Fitting a minibinder to the aromatic and charged surface of a YdhG-like domain

The site on this target, a YdhG-like domain-containing protein from Microbacteriaceae, mixes aromatic rings and a methionine with charged side chains. A binder has to cover the greasy parts without depriving the polar groups of water or a partner. All structures and changes in binding described here are computed from predicted interfaces, not measured.

Target sequence: MPDQTETFSADERKAMKTRAAELKKRENGDAEVRKIIDVMTDEEQAIALRIHEAILEQVPQLQPKLRYGQPAYYLDGTVLCFFMAASKYKTASSIFGFDDATRVRDGDMWPSSYAIQNLSTADEKRLLDLVKRAAG

Starting binder sequence: SEKRARLDAMSPEARAVFYYLKEQVLNGMDALGVYFSLGRAAARGIMSEEDASFLFDALANQDEDLFN

Co-folded model of the target and the binder:
Amino acid sequence: MPDQTETFSADERKAMKTRAAELKKRENGDAEVRKIIDVMTDEEQAIALRIHEAILEQVPQLQPKLRYGQPAYYLDGTVLCFFMAASKYKTASSIFGFDDATRVRDGDMWPSSYAIQNLSTADEKRLLDLVKRAAG
Amino acid sequence: SEKRARLDAMSPEARAVFYYLKEQVLNGMDALGVYFSLGRAAARGIMSEEDASFLFDALANQDEDLFN
């Protein structure tokens, strides 16, 4: 007779349901953010998509979600960082910013946002290192 | 208009934030300034995140109905 050890406990079932919900929420947010990136200018897409994919790969605790119709990345329900497309808001450059810049503190000087015209591989790595630090 | 009606349905405090930021935008405040200001207002409970998003679009783009 199959024993009780082949079934999952109530605690295990709850943990599995929680994990499944988190994965679905992440997939839905990813899809929504990609749809907005798709309607950006070519230059904006190149920057936004690289950042988006790098965050999803390297900082899995962040949940992608639209905020004010633009890409944003949430930690435990609180916005951590965001992207603002230049063409949407008529800024000179697209912006990647941190909602609470104290999370990227580095001695006596640290960024609150970056104006981005192009994203080199080195700048991408620098940015993702900050995002990882902000996320903890 | 529907946008005016939505603004008029907001609390007095939320409407005051809109008119203050409208003046700041007309005096040169950029979209990043608007973004942080509305984020703080929503965090303080002055308005919902949904209302903040509506006002952000209106302020950042200087919506014709709400600015004229």

The 68-residue binder starts out using its third and fourth helices. From the third, Leu32, Tyr35 and Phe36 meet the target's Phe82, on a strand, and Tyr35 also reaches the target's Arg67, Tyr68 and Met84. From the fourth, Ala52, Ser53 and Phe56 lie against the target's loop residue Tyr68, Phe56 and Ala60 meet its helical Tyr89, and Glu49 pairs with its Arg67.

The first step, F56L, shifts predicted binding strongly in the binder's favor. Leucine lies against the target's Tyr68 and Tyr89, just as phenylalanine does. Since the partners are unchanged, I infer that a smaller, aliphatic side chain fits these rings more comfortably than another ring. Leu56 is carried forward.

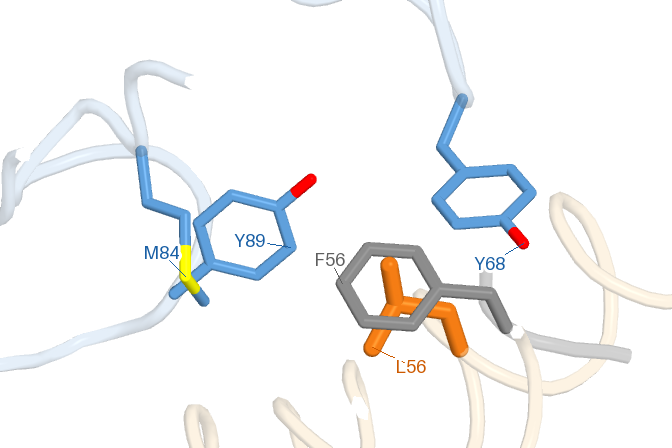
F56L beside target Tyr68, Met84 and Tyr89, with the old side chain gray, the new one orange and the target's residues blue. Only one of the repeated predictions is pictured each time, with dashes for its possible hydrogen bonds; the discussion ignores those that don't recur across predictions.

Step two combines Y35L with L56F and gives a large predicted loss of affinity. Leucine at binder position 35 keeps the target's Tyr68, Phe82 and Met84 but no longer reaches Arg67, while position 56 regains its earlier ring. That reversal could itself explain the loss, so Leu35 cannot be judged separately. Neither is kept.

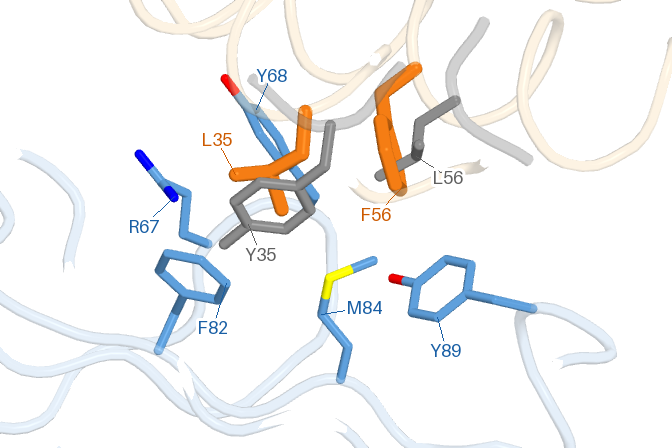
Y35L and L56F with target Arg67, Tyr68, Phe82, Met84 and Tyr89.

According to the model, Q62R probably leaves recognition of the target intact. This binder position is in a loop, where neither glutamine nor arginine makes a lasting contact with the target, so the added charge has no evident partner. Gln62 stays.

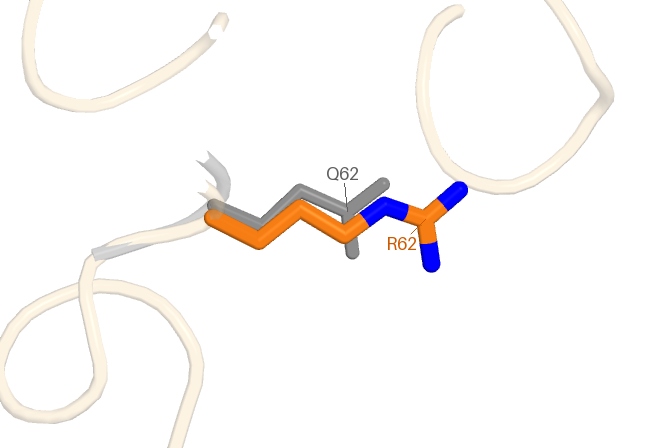
Q62R, with no target residue near enough to be drawn.

Placed together in the best design so far, L56I and D57N shift predicted binding unfavorably. Isoleucine still meets both target tyrosines, but neutral Asn57 gives up the aspartate's salt bridge to the target's Lys88. Nearby, the binder's Ser53 gains a hydrogen bond to the backbone of target Tyr68, and its Ala52 loses contact with that residue. The missing charge, isoleucine's different branching or both could be responsible, and the pair is dropped.

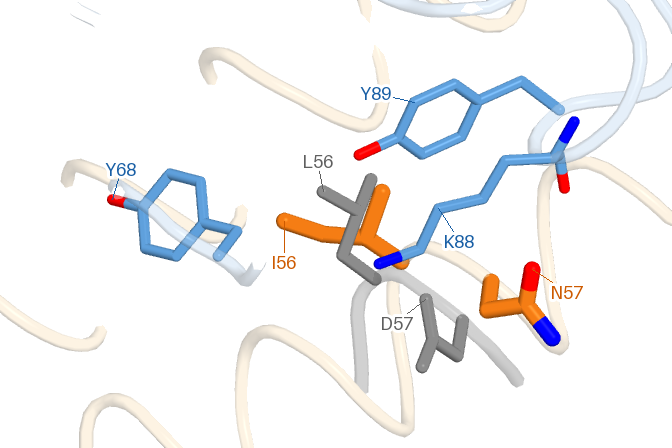
L56I and D57N with target Tyr68, Lys88 and Tyr89.

Step five, S53T, brings a predicted loss of affinity. Serine and threonine both rest against the target's Tyr68, so the contacts offer no clear cause. The extra methyl group may be awkward there, or branching next to the backbone may suit the fourth helix less well. Ser53 stays.

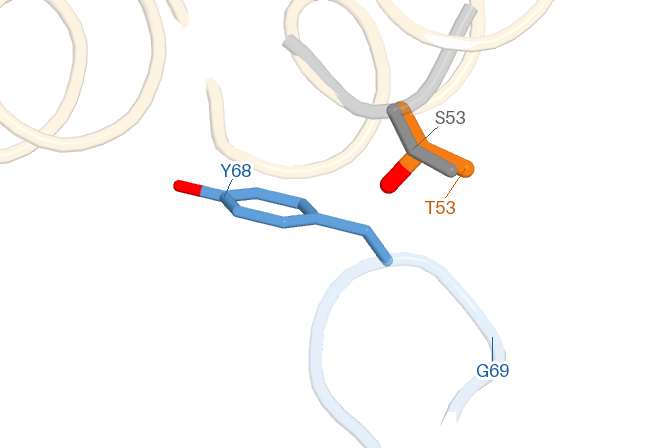
S53T beside target Tyr68 and Gly69.

In the model, Y35E probably impairs recognition severely. The tyrosine spans the target's Arg67, Tyr68, Phe82 and Met84, whereas the glutamate variant cannot be placed reliably on the target at all. An acid might seem a natural partner for Arg67, but it presumably cannot replace a broad ring among largely hydrophobic neighbors. Tyr35 is retained.

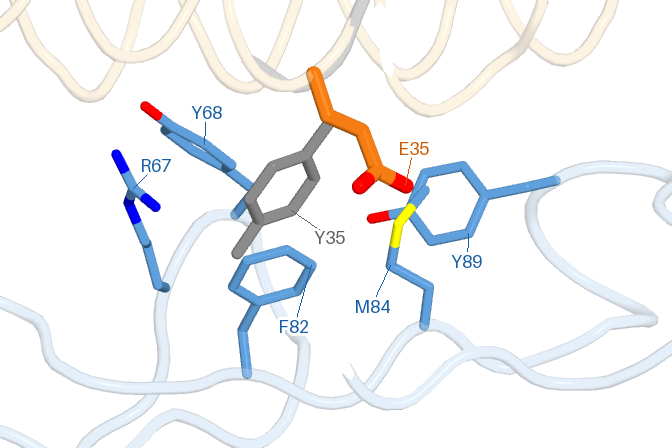
Y35E, laid onto the earlier design's pose, with target Arg67, Tyr68, Phe82, Met84 and Tyr89.

A42V leaves predicted binding about where it was. Alanine at this third-helix position only grazes the target's Tyr68, and valine does no more, so the added hydrophobic surface seems to go unused. The binder keeps Ala42.

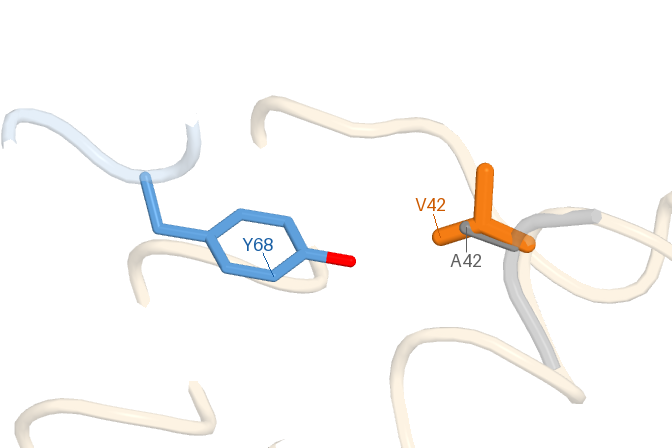
A42V near target Tyr68.

Step eight, A52L, lowers predicted affinity. Both side chains touch the target's Tyr68, and the variant even gains a hydrogen bond from the binder's Glu49 to that residue's backbone. My reading is that alanine already fills the available room, and leucine forces the helix to sit differently. Ala52 stays.

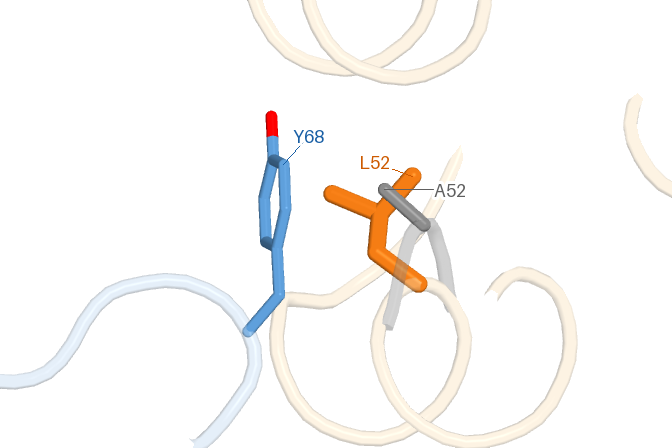
A52L beside target Tyr68.

By the model's account, F36R probably enhances recognition. The binder's phenylalanine lies against the target's Phe82 and Asp99; arginine instead hydrogen-bonds to the backbone of target Phe98 and Ser112. A long side chain tipped with hydrogen-bond donors suits exposed carbonyl oxygens, and these bonds apparently outweigh the lost aromatic contact. Arg36 joins Leu56 in the best design so far.

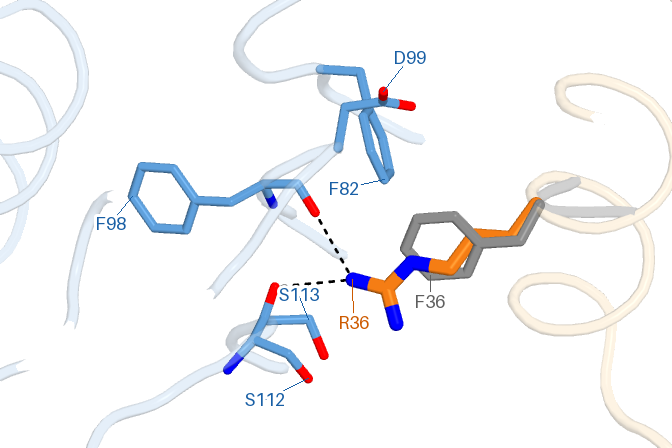
F36R with target Phe82, Phe98, Asp99, Ser112 and Ser113.

A43S makes no appreciable difference to predicted binding. Neither alanine nor serine at this third-helix position holds a contact with the target, which leaves the new hydroxyl little to contribute. The substitution is not carried forward.

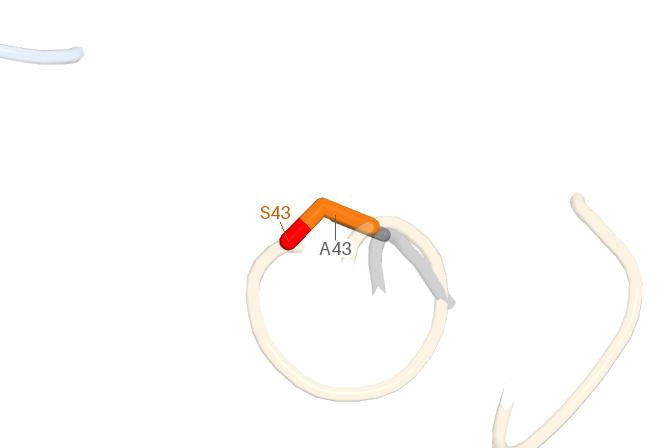
A43S, with no target residue within drawing range.

Step eleven, E49Q, gives a predicted drop in affinity. In the best design so far, Glu49 only brushes the target's Tyr68, whereas glutamine hydrogen-bonds to it, so the contacts alone would suggest a gain. The negative charge may matter near the target's Arg67, its salt-bridge partner in the starting design. Glu49 stays.

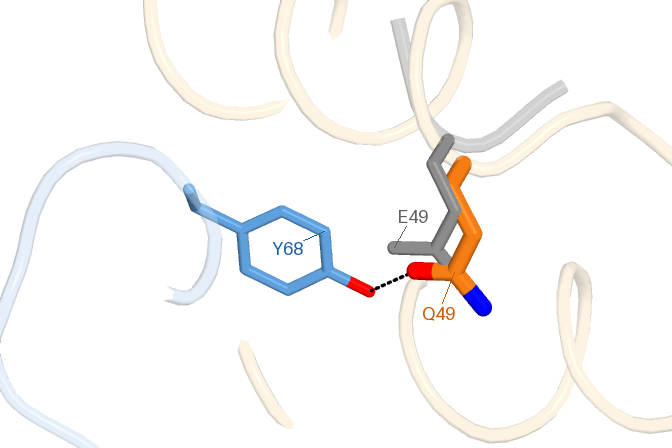
E49Q beside target Tyr68.

The model has L56F, now made alone, probably impairing recognition by a wide margin. Phenylalanine again meets the target's Tyr68 and Tyr89. Elsewhere the binder's Leu32 picks up target Met84, and its Tyr35 loses a hydrogen bond to target Arg67. Together with the first step, this suggests that the ring fits poorly and disturbs its surroundings. Leu56 remains.

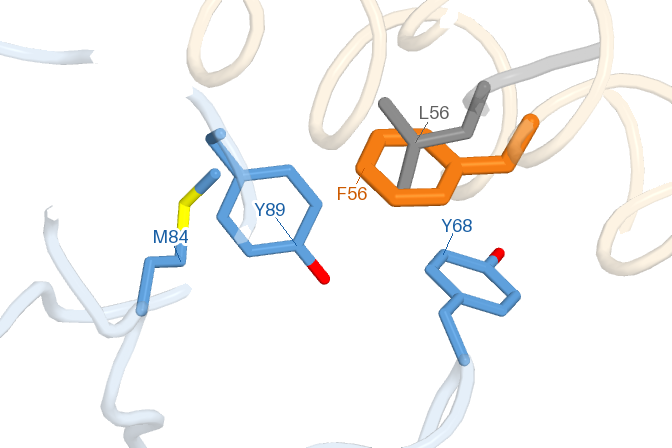
L56F with target Tyr68, Met84 and Tyr89.

Y35K shifts predicted binding sharply for the worse. Lysine's carbon chain still touches the target's Tyr68, Phe82 and Met84, but the tyrosine's hydrogen bond to target Arg67 gives way to two positive charges close together. The binder's Glu49 now pairs with Arg67 and contacts Tyr68, without rescuing the design. Since glutamate also fares badly, losing the neutral ring probably matters beyond any repulsion. Tyr35 stays.

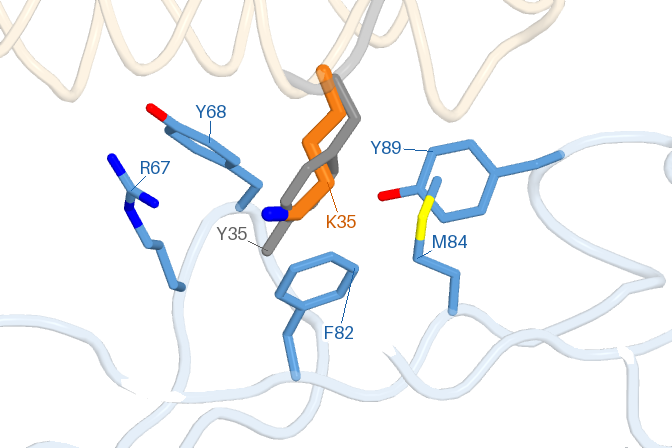
Y35K with target Arg67, Tyr68, Phe82, Met84 and Tyr89.

Step fourteen, L38I, brings a predicted gain in affinity. Leucine and isoleucine alike make only glancing contact with the target's Tyr68, so the contacts do not explain it. A subtle change in how the binder's third helix sits is possible. Ile38 is carried forward.

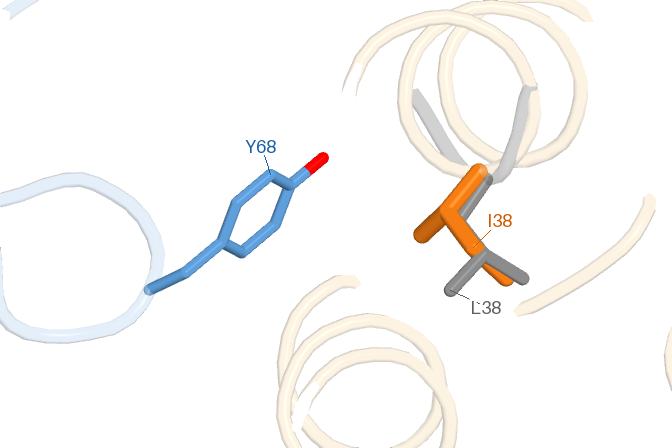
L38I near target Tyr68.

According to the model, L56M with N61L probably enhances recognition. Flexible methionine keeps the contacts with the target's Tyr68 and Tyr89. At binder position 61, an asparagine that merely skims target Lys88 and Lys90 becomes a leucine resting on Tyr89. The binder's Tyr35 loses its hydrogen bond to target Arg67. Fuller hydrophobic cover of Tyr89 is a plausible explanation, though neither substitution can be credited alone. Both are kept.

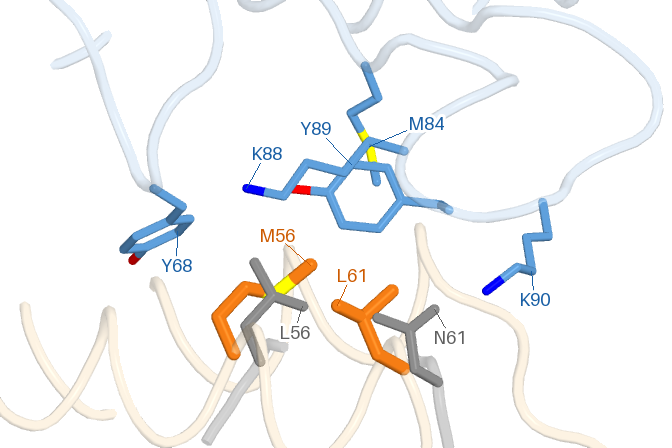
L56M and N61L with target Tyr68, Met84, Lys88, Tyr89 and Lys90.

Placed in the best design so far, G39Y shifts predicted binding heavily against the binder. Glycine in the third helix sits just within reach of the target's Arg67 and Tyr68, while tyrosine presses on its Arg67, Val79 and Asp99. The absence of a side chain probably lets the helix approach closely, and a ring could wedge it away. Gly39 stays.

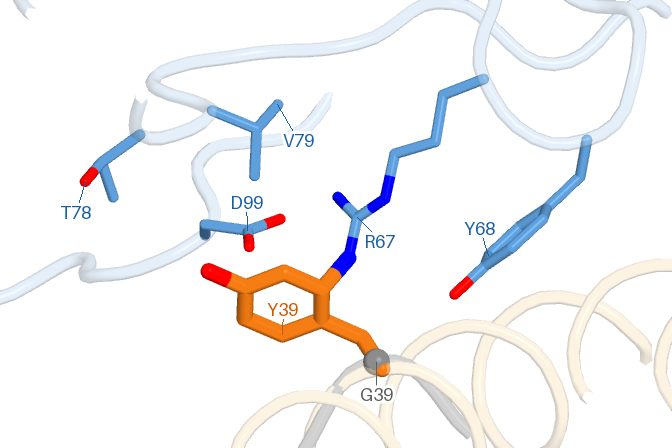
G39Y with target Arg67, Tyr68, Thr78, Val79 and Asp99.

Step seventeen, A52M, produces a large predicted loss of affinity. Alanine by now only grazes the target's Tyr68, and methionine lies against it. The backbone at binder Tyr35 and Gly39 gains hydrogen bonds to Tyr68, and binder Leu61 reaches target Lys90, but binder Ala31 leaves target Tyr89. As with leucine here, extra bulk seems to displace a better arrangement. Ala52 is retained.

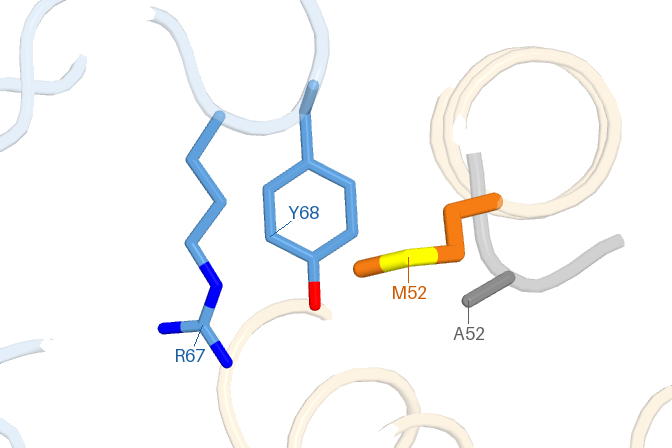
A52M beside target Arg67 and Tyr68.

In the model, L32P probably impairs recognition. Proline keeps leucine's contacts with the target's Phe82 and Ile95 and adds Met84. The binder's Arg36 gains contact with target Asp99, its Arg40 hydrogen-bonds to that residue's backbone, and its Leu61 reaches target Lys90, while its Ala31 loses target Tyr89. Proline lacks the amide hydrogen used in helical bonding, so these shifts may reflect a distorted third helix. Leu32 stays.

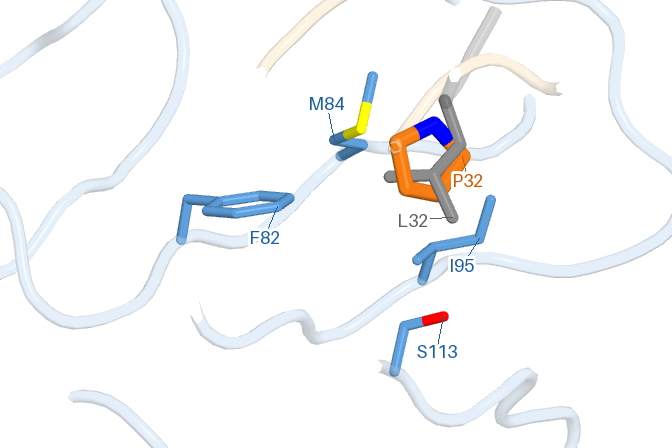
L32P with target Phe82, Met84, Ile95 and Ser113.

A31G shifts predicted binding unfavorably. Alanine's methyl group rests on the target's Tyr89, whereas glycine only brushes its Met84. New hydrogen bonds, from binder Tyr35 to target Arg67 and from binder Asp57 to target Tyr89, do not make up the difference. Glycine probably both removes a useful hydrophobic contact and loosens the helix. Ala31 stays.

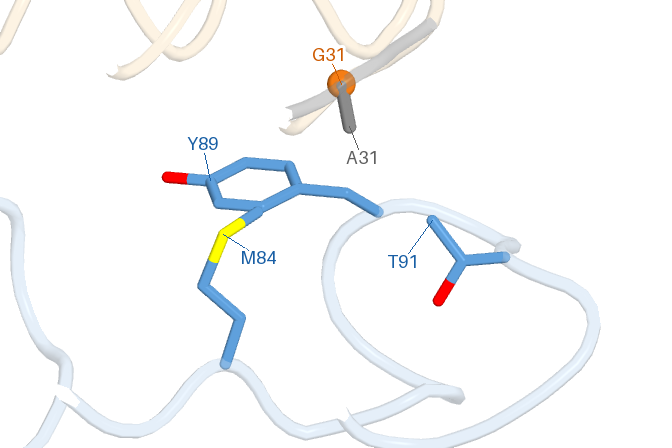
A31G with target Met84, Tyr89 and Thr91.

The best design overall is the one from step fifteen, carrying F36R, L38I, F56M and N61L relative to the start. Its interface is predicted with confidence, and its computed binding is far better than the starting design's.

Final binder sequence: SEKRARLDAMSPEARAVFYYLKEQVLNGMDALGVYRSIGRAAARGIMSEEDASFLMDALALQDEDLFN

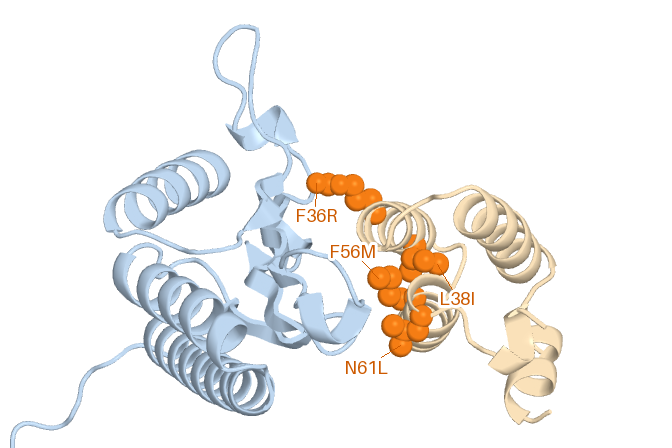
The whole final complex, with the target pale blue, the binder pale orange and side chains that differ from the start as orange spheres.

The predictions favor a binder built around Tyr35, whose ring covers the target's Arg67, Tyr68, Phe82 and Met84; that coverage seems more important than its intermittent hydrogen bond. Binder position 32 suits a helix-friendly hydrophobe against target Phe82 and Ile95, and position 36 suits arginine, reaching the backbone of target Phe98 and Ser112. Binder position 56, between the target's two tyrosines, prefers leucine, or methionine when paired with Leu61. The binder's Ala31, Ala60 and Leu61 complete the cover of target Tyr89, and its Asp57 pairs with target Lys88. Glu49 and Ile38 are favored too, for less certain reasons.

The predictions argue against a charge at binder position 35, phenylalanine at 56, glycine at 31 and proline at 32. They also favor keeping the binder's Gly39, Ala52 and Ser53 small, because near the target's Arg67 and Tyr68, larger side chains at these positions weaken computed binding even when they add contacts.